# Mutations in a nanobody designed against CopC

The target was the methionine-rich copper-binding protein CopC from Sphingomonadaceae.

Target sequence: MRSLISALATTTLIVAAPALAHPKLLASTPAANATVKPLAKVELSFSEALVARLSTAQLVMTGMPGMADHPAMPMQGRVAIGPDGKSLVVTFARPLAAGSYRLSYQVVSADTHKVEGAIEFKVR

Starting nanobody, numbered sequentially along the chain: DVQLQESGGGLVQAGGSLRLSCAASGSILSFYSIGWWRQAPGKEREFVARIVNGVKTELADSVKGRFTISIDSAENTLALQMNRLKPEDTAVYYCFAFDGWPYWGQGTQVTVSS

Modelled complex:
Amino acid sequence: MRSLISALATTTLIVAAPALAHPKLLASTPAANATVKPLAKVELSFSEALVARLSTAQLVMTGMPGMADHPAMPMQGRVAIGPDGKSLVVTFARPLAAGSYRLSYQVVSADTHKVEGAIEFKVR
Amino acid sequence: DVQLQESGGGLVQAGGSLRLSCAASGSILSFYSIGWWRQAPGKEREFVARIVNGVKTELADSVKGRFTISIDSAENTLALQMNRLKPEDTAVYYCFAFDGWPYWGQGTQVTVSS
Repeated sequence: MRSLISALATTTLIVAAPALAHPKLLASTPAANATVKPLAKVELSFSEALVARLSTAQLVMTGMPGMADHPAMPMQGRVAIGPDGKSLVVTFARPLAAGSYRLSYQVVSADTHKVEGAIEFKVR
Repeated sequence: DVQLQESGGGLVQAGGSLRLSCAASGSILSFYSIGWWRQAPGKEREFVARIVNGVKTELADSVKGRFTISIDSAENTLALQMNRLKPEDTAVYYCFAFDGWPYWGQGTQVTVSS
């Protein structure tokens, strides 16, 4: 006669953990693909709180009127987290010159998720 | 404001050499980059050569092996040594500096005759 096996009924409690969300870009000033007047600040608003030490951005001037073969021209700016903890703010000592720009960013949320992206805009 | 003054342009025979100079009103080493752009008749300005952070040189493919860019920190000047010049090198040559903002010189004419 075959062995007595005690069946332990394992009650598996499936607790739905909160879905870990990557930070999403919600808005930018200037808006992506906008043409704006000279400004000294670019602001990116995200869906989650950001870690300042792990979040960065670089602005590059990609073109100027009347120029061909434009090599990269990184703009020197100061990167900070805005008062709401969810915005990446890049400030410049002078208003940006007329031209085409690309802002590349790498942000890390407080729950350690990383997102990369870019926006483009023009100054006239 | 930053002021840039080019000198050394002129007329030269094909195969010849010319040395351009650019004097800056502020410290030349304080710029992110300083270099040379040129504009031939009927064309847009095009990149020739630059020095980035005072140490890294970059040259356009059309001038590699023929042109050399350097900084004289004692004289606070940028130089472009142009060797084996071709008629295609005929242009106005502009000194250009960038510190997060663009600055242009007035330009100096280089004419290469065949």

All structures were computed, and so was every judgement that a mutation strengthened, weakened or preserved binding; none was measured.

## Y32T, F98Y and W101F

The Y32T/F98Y/W101F variant was predicted to lose much of its affinity relative to the template, the best design so far and here the starting nanobody. In the template, Tyr32 of CDR1 lay against CopC Pro74. In CDR3, Phe98 met CopC Met61, Met73 and Met75, while Trp101 rested on CopC Arg94, Leu96 and Ala97. The variant could not be docked reliably, so its own contacts were unknown.

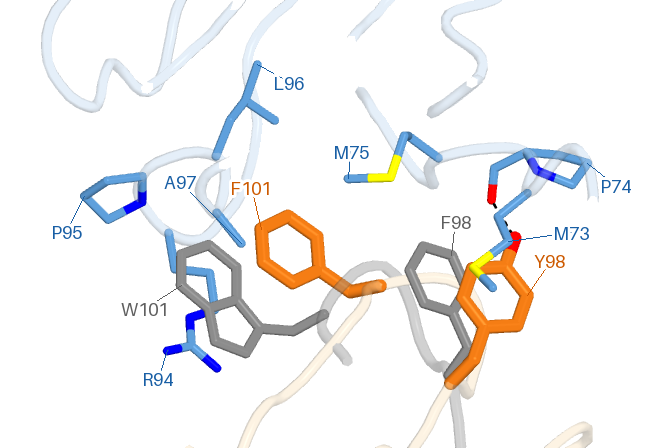
W101F and F98Y near CopC Met73 to Met75 and Arg94 to Ala97, with old side chains in gray, new ones in orange and target residues in blue. Only one of the repeated predictions is pictured each time, with dashes for its possible hydrogen bonds; a bond that most other predictions lack is treated as absent in the text.

## Y32W, W101L and Y103A

With Y32W, W101L and Y103A in place, the modelled binder appeared to underperform the template badly. Leucine offered less surface than the tryptophan at 101, and alanine could not reproduce the hydrogen bond from Tyr103 to CopC Arg94. Both changes may have loosened CDR3, although no dependable complex emerged to show this or to place the larger Trp32.

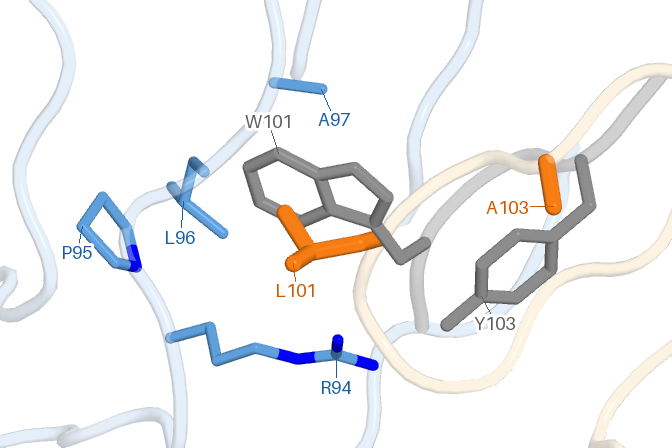
W101L and Y103A beside CopC Arg94 to Ala97.

## G54P, G100F and W101A

Relative to the template, G54P/G100F/W101A was predicted to bind worse. The binder's Gly54 had no stable contact, and Gly100 only grazed CopC Met75. Replacing these glycines could have restricted the loops, while Ala101 gave up the ring that had covered CopC Arg94, Leu96 and Ala97. The variant's position on the target remained uncertain.

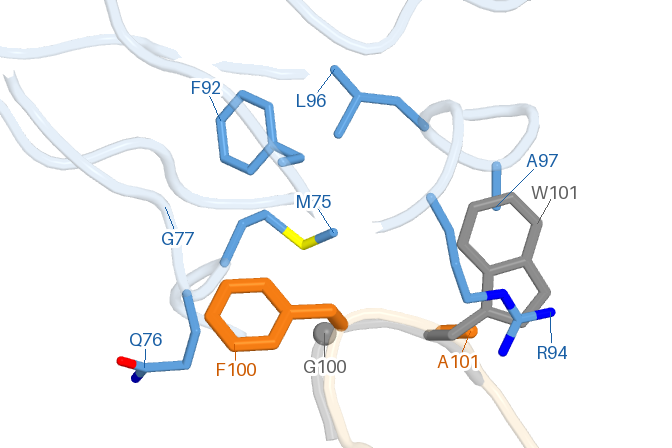
G100F and W101A, laid onto the template's pose, near CopC Met75, Arg94, Leu96 and Ala97.

## Y32F, F98Y and Y103F

Y32F, F98Y and Y103F made the computed interaction neither appreciably stronger nor weaker. Phe32 kept the contact with CopC Pro74. Tyr98 lost CopC Met61, but lay along Met73, Pro74 and Met75 and hydrogen-bonded to the backbone of Met73 and Pro74. Phe103, lacking a hydroxyl, only brushed CopC Arg94. Gains and losses may have cancelled, and the template was retained.

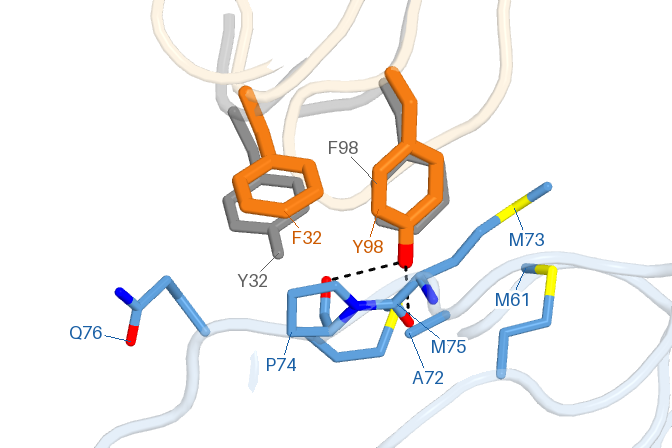
F98Y and Y32F beside CopC Met61 and Ala72 to Gln76.

## Y32W, F98L and G100V

The predicted outcome of Y32W/F98L/G100V was a large loss of binding. Leu98 remained hydrophobic but lacked the flat face that Phe98 had presented to the target's methionines, whose sulfur atoms interact well with aromatic rings. With no trustworthy pose, this explanation could not be separated from the added bulk at binder positions 32 and 100.

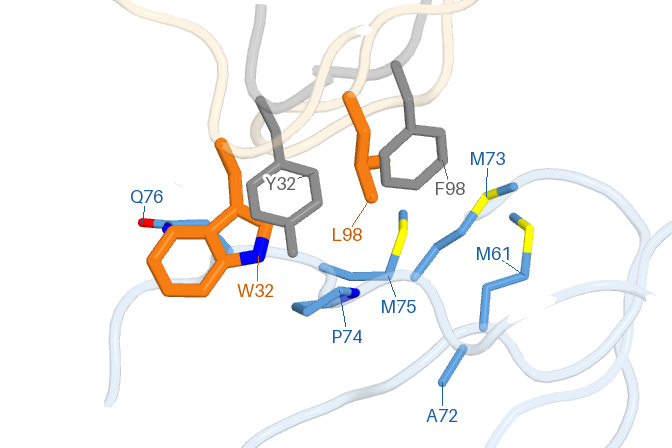
F98L and Y32W near CopC Met61 and Met73 to Met75.

## F96P, F98D and P102L

Bearing F96P, F98D and P102L, the binder was expected to bind far less strongly. The template's Phe96 had contacted CopC Met64 and Met73, and its Pro102 had met CopC Met64 and Ala97. No convincing complex was obtained, but proline at 96 could have distorted the strand leading into CDR3, and Asp98 put a charge where the target offered methionines.

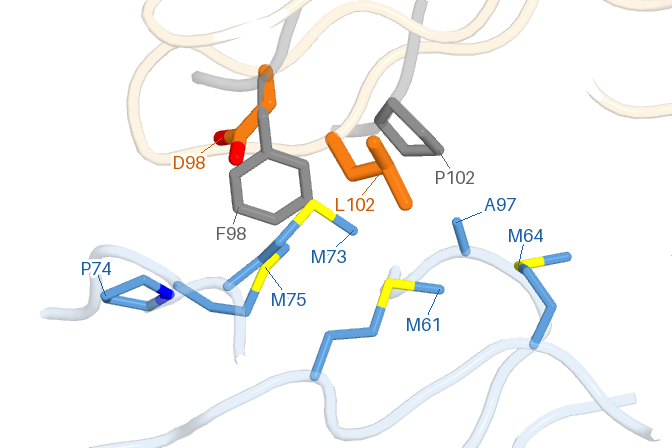
P102L and F98D near CopC Met61, Met64, Met73, Met75 and Ala97.

## Y32K, F98Q and W101Y

The Y32K/F98Q/W101Y variant was predicted to lose affinity. Charged lysine and polar glutamine replaced rings that had covered the target's Pro74 and nearby methionines, plausibly a poor match for that nonpolar surface. Tyr101 was a milder change, but the binding mode was too uncertain to assess it.

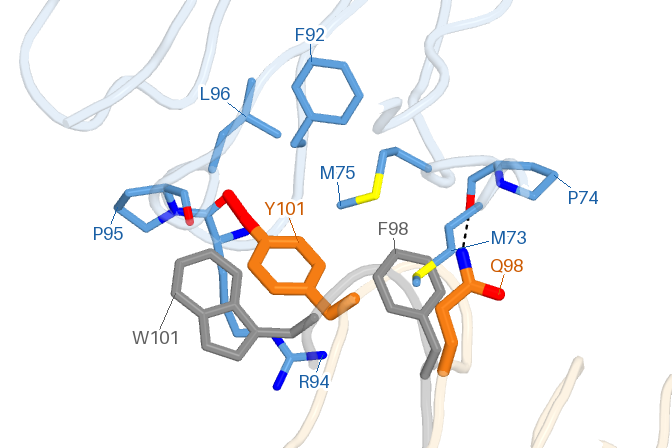
W101Y and F98Q near CopC Met73 to Met75 and Arg94 to Leu96.

## Y32F, F96W and F98I

With Y32F, F96W and F98I in place, the binder appeared to fall far below the template in predicted binding. Phe32 had already featured in a neutral variant, which directed suspicion to the two CDR3 positions facing CopC Met73. Trp96 may have been too large, or branched Ile98 a poor substitute for a ring; the modelling gave no firm arrangement that could decide.

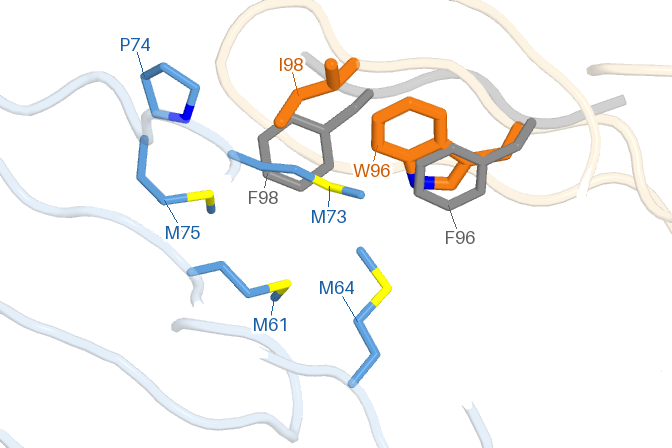
F98I and F96W near CopC Met61, Met64, Met73 and Met75.

## Y32I, G100K and Y103W

Relative to the template, Y32I/G100K/Y103W probably bound much worse, according to the prediction. Lys100 brought a positive charge into the vicinity of CopC Arg94, Trp103 removed the hydroxyl available to that arginine, and Ile32 changed the shape facing CopC Pro74. Any of these could have contributed, as the variant could not be placed with confidence.

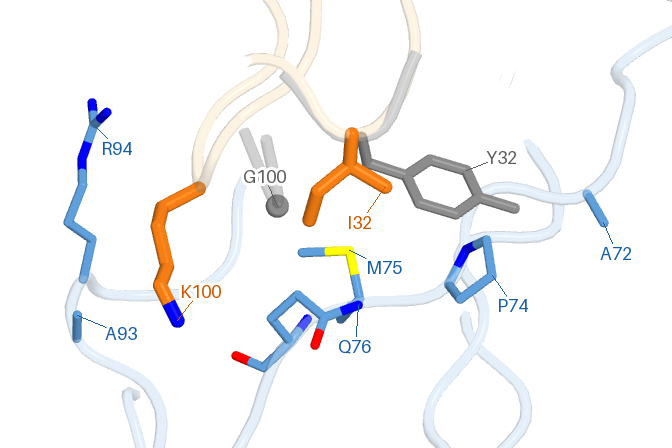
G100K and Y32I, laid onto the template's pose, near CopC Pro74 to Gln76 and Arg94.

## R50S, F98W and P102I

R50S, F98W and P102I made the modelled interaction much weaker. In CDR2, Arg50 had leaned on CopC Pro71 and hydrogen-bonded to the backbone of Ala72, a reach that serine could hardly match. The other two mutations enlarged side chains facing the target's methionines. No reliable structure showed which change mattered.

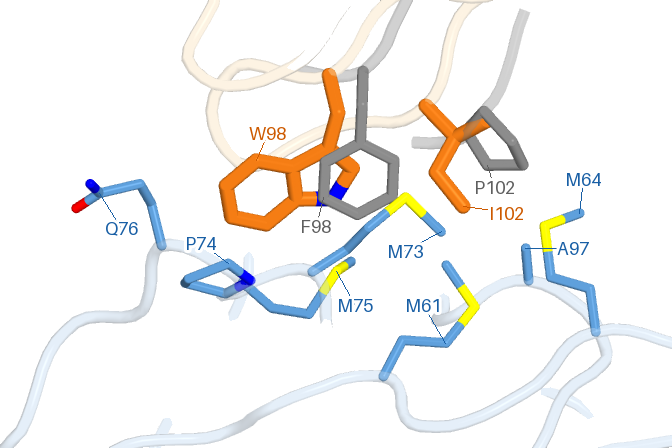
F98W and P102I near CopC Met61, Met64, Met73, Met75 and Ala97.

## Y32L, T57I and W101R

The computed outcome of Y32L/T57I/W101R was a severe loss of binding. The binder's Thr57 had no lasting contact to lose, and Leu32 offered a nonpolar partner for CopC Pro74. Arg101, however, put a positive charge at a position adjoining CopC Arg94. Repulsion was plausible, though the pose was unresolved.

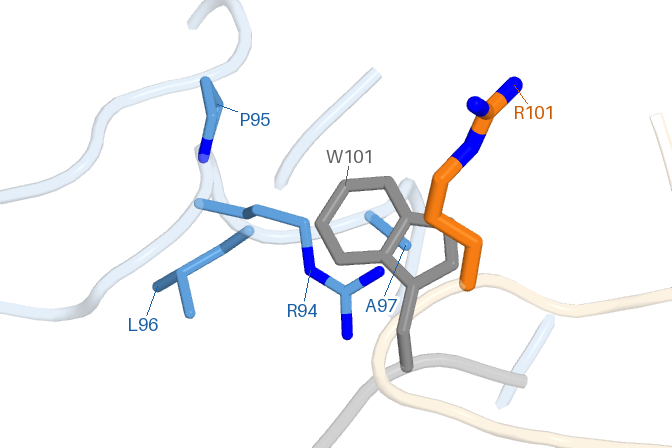
W101R beside CopC Arg94 to Ala97.

## Y32N, V55T and W101R

Bearing Y32N, V55T and W101R, the binder was predicted to bind far less strongly. Its Val55 had made no consistent contact, while Asn32 offered CopC Pro74 less nonpolar surface than tyrosine. Again no credible complex formed. A second large loss with Arg101 supported the idea of repulsion without isolating it.

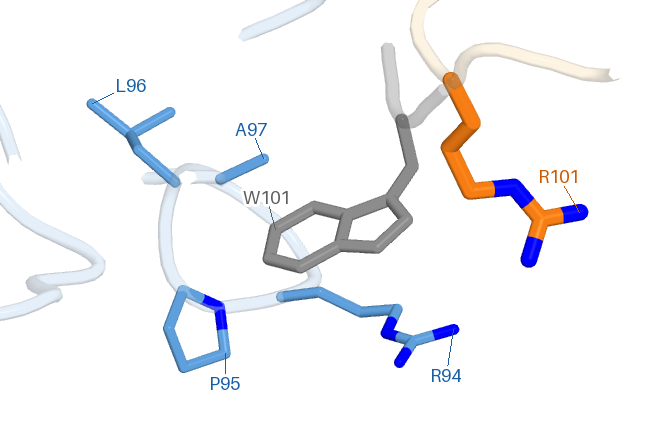
W101R near CopC Arg94, Pro95, Leu96 and Ala97.

## R50F, V52M and W101F

The R50F/V52M/W101F variant was predicted to gain a great deal of affinity, and it became the template. Phe50 gave up the hydrogen bond to CopC Ala72 but kept Pro71 and added Met73. Met52 reached CopC Pro71, where valine had made no steady contact. Phe101 retained only CopC Ala97.

Elsewhere, the binder's Tyr32 moved from CopC Pro74 to Met75 and Gln76, its Trp37 exchanged CopC Pro71 for Met64, and its Glu44 left CopC Gly66. A more hydrophobic CDR2 probably suited this proline- and methionine-rich loop, although the three mutations were not separated.

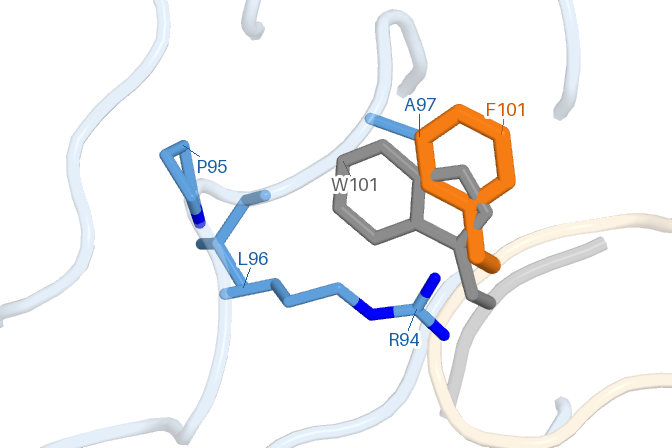
W101F beside CopC Arg94 to Ala97.

## Y32L, S33T and P102Y

With Y32L, S33T and P102Y in place, the binder appeared to outbind the template in the prediction, and it replaced it. Leu32 held CopC Met75 and Gln76 and recovered Pro74, while Thr33 kept serine's contact with CopC Met73. Where proline had met only CopC Met64, Tyr102 also reached Met61 and Ala97 and hydrogen-bonded to the backbone of Ala98. The binder's Phe50 gained CopC His70, and its Met52 shifted from CopC Pro71 to Pro74. This broader coverage may have explained the gain.

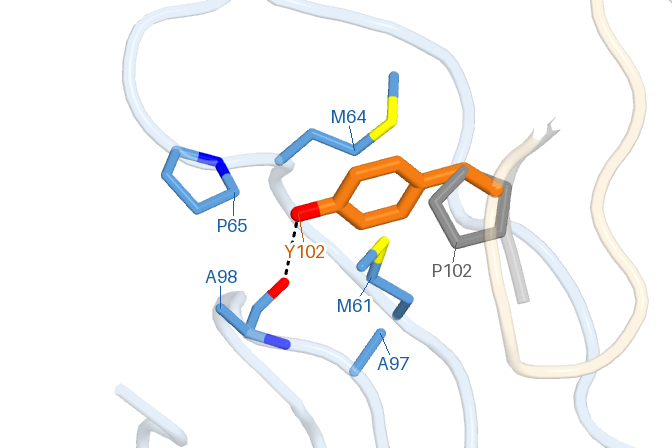
P102Y near CopC Met61, Met64, Pro65, Ala97 and Ala98.

## G54S, T57I and E58D

Relative to the template, G54S/T57I/E58D was predicted to bind about the same, and it was not carried forward. Binder positions 54 and 57 lacked persistent contacts both before and after, and Asp58 lay against CopC Pro71 as glutamate had. This edge of CDR2 seemed tolerant.

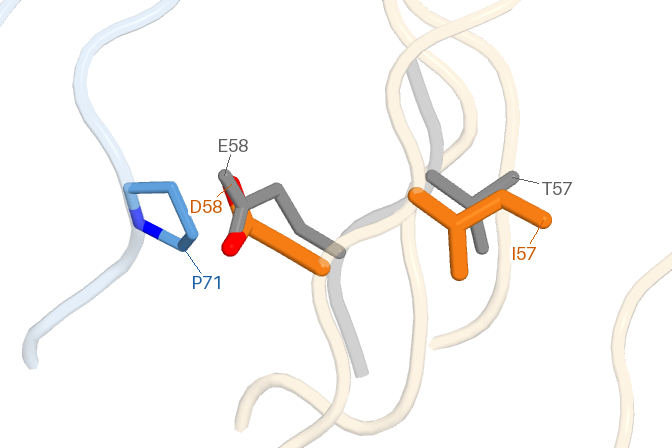
E58D and T57I, with CopC Pro71.

## L32I, T33V and Y102N

L32I, T33V and Y102N made the predicted interaction far weaker. Ile32 kept CopC Pro74 and Gln76 but lost Met75, while Val33 preserved the contact with CopC Met73. Asn102 merely skimmed the residues that tyrosine had engaged and lost the backbone hydrogen bond. The binder's Trp37 and Phe50 also parted from CopC Met67 and His70, respectively. Poorer coverage of the methionines was a likely cause.

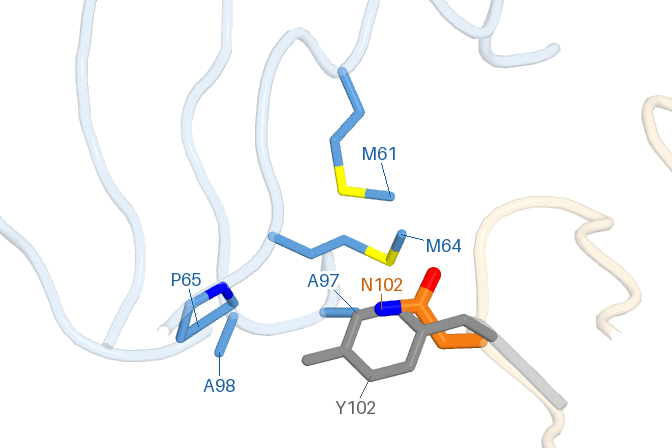
Y102N near CopC Met61, Met64, Ala97 and Ala98.

## L32F, F50V and F98W

The computed outcome of L32F/F50V/F98W was no real change in binding, so the template stood. Phe32 lost CopC Pro74, and Val50 lost CopC His70 and Met73 and scarcely reached Pro71. Trp98 kept phenylalanine's methionine contacts, added the target's Tyr101 and hydrogen-bonded to the backbone of CopC Pro74. The binder's Tyr102 gained CopC Pro65, while its Trp37 lost CopC Met67. The larger ring at 98 may have offset the losses, though it had also appeared in a much poorer variant.

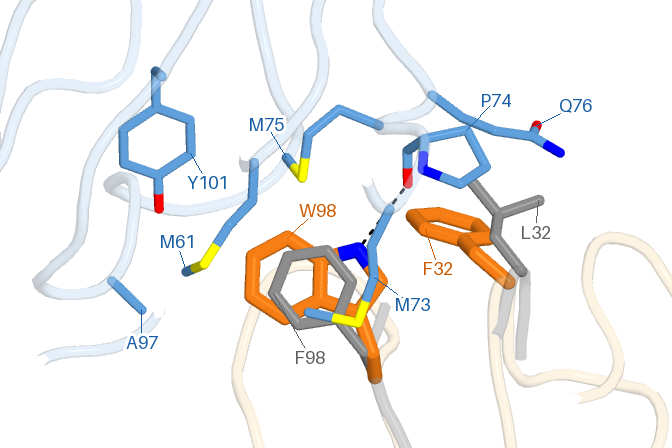
F98W and L32F near CopC Met61, Met73 to Gln76 and Tyr101.

## F50R, E58D and Y102P

Bearing F50R, E58D and Y102P, the binder was expected to bind much less strongly. Arg50 restored the hydrogen bond to CopC Ala72 but abandoned His70 and Met73, and Asp58 hardly met CopC Pro71. Pro102 kept CopC Met64 and Ala97 but lost Met61 and the bond to Ala98.

The binder's Leu32, Thr33 and Trp37 lost CopC Pro74, Met73 and Met64, respectively. Its Trp37 regained CopC Pro71, and its Glu44 met CopC Gly66 and Met67. This resembled the starting interface, suggesting that arginine at 50 favored the earlier arrangement.

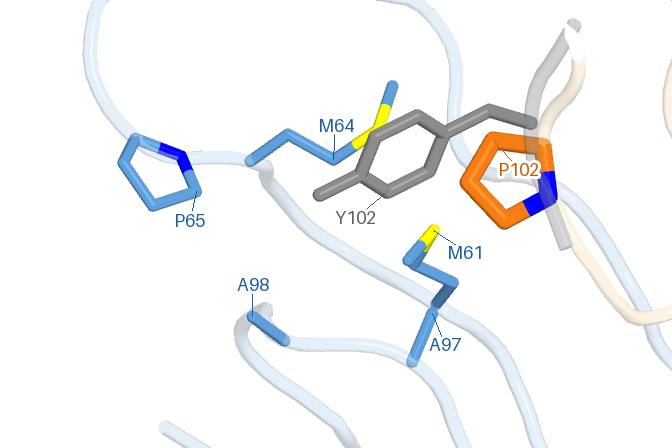
Y102P near CopC Met61, Met64, Ala97 and Ala98.

## T57I, F101H and Y102P

The T57I/F101H/Y102P variant was predicted to gain affinity, and it was adopted. Ile57 still had no regular contact. Phe101 had rested on CopC Arg94 in this template; His101 kept that contact, added Ala97 and hydrogen-bonded to the backbone of Pro95. Pro102 retained only CopC Met64. Histidine's combination of a flat ring and polar nitrogens may have outweighed the lost tyrosine contacts. The result also suggested that Y102P alone did not explain the preceding loss.

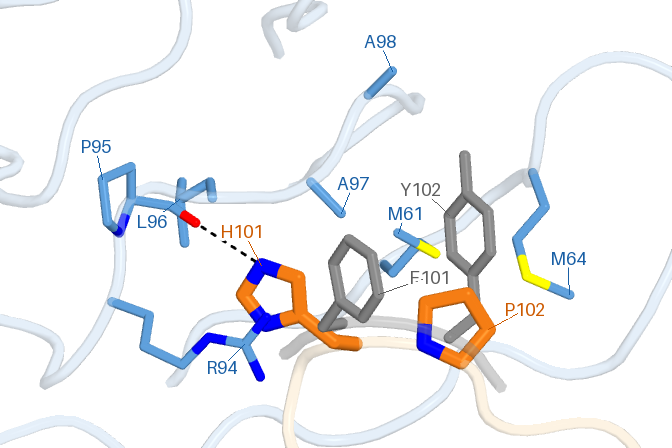
Y102P and F101H near CopC Met61, Met64 and Arg94 to Ala98.

## The final design and what CopC favored

The last variant was the best overall, with a confidently modelled interface and far better predicted binding than the start. It carried Y32L, S33T, R50F, V52M, T57I and W101H, with position 102 back at proline.

Final sequence: DVQLQESGGGLVQAGGSLRLSCAASGSILSFLTIGWWRQAPGKEREFVAFIMNGVKIELADSVKGRFTISIDSAENTLALQMNRLKPEDTAVYYCFAFDGHPYWGQGTQVTVSS

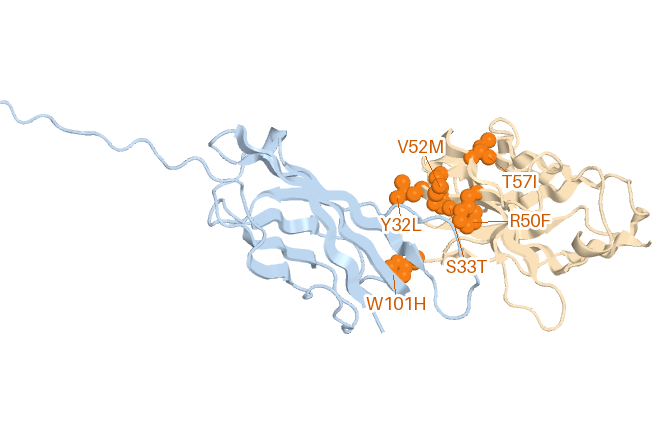
The final complex, with CopC in pale blue, the binder in pale orange and side chains differing from the start as orange spheres.

The predictions favored broad nonpolar coverage of CopC from Met61 to Gln76. The binder's Phe96 and Phe98 met the methionines, Phe50 covered CopC His70, Pro71 and Met73, and Leu32, Thr33 and Met52 lined CopC Met73 to Gln76. In the framework, Trp37, Phe47 and Trp104 supported the loop, and Arg45 formed a backbone hydrogen bond with CopC Ala68.

Only aromatic residues at binder position 98 appeared in variants that maintained predicted binding. Position 50 was best served by a hydrophobic residue, position 32 by leucine or phenylalanine, and position 102 by proline or tyrosine. Near CopC Arg94, the predictions favored rings capable of hydrogen bonding, as in the binder's His101 and Tyr103.

They argued against arginine at 50 or 101, nonaromatic residues at 98, and replacing Phe96 or Gly100. Because every variant combined several mutations, these preferences remained inferences from combinations.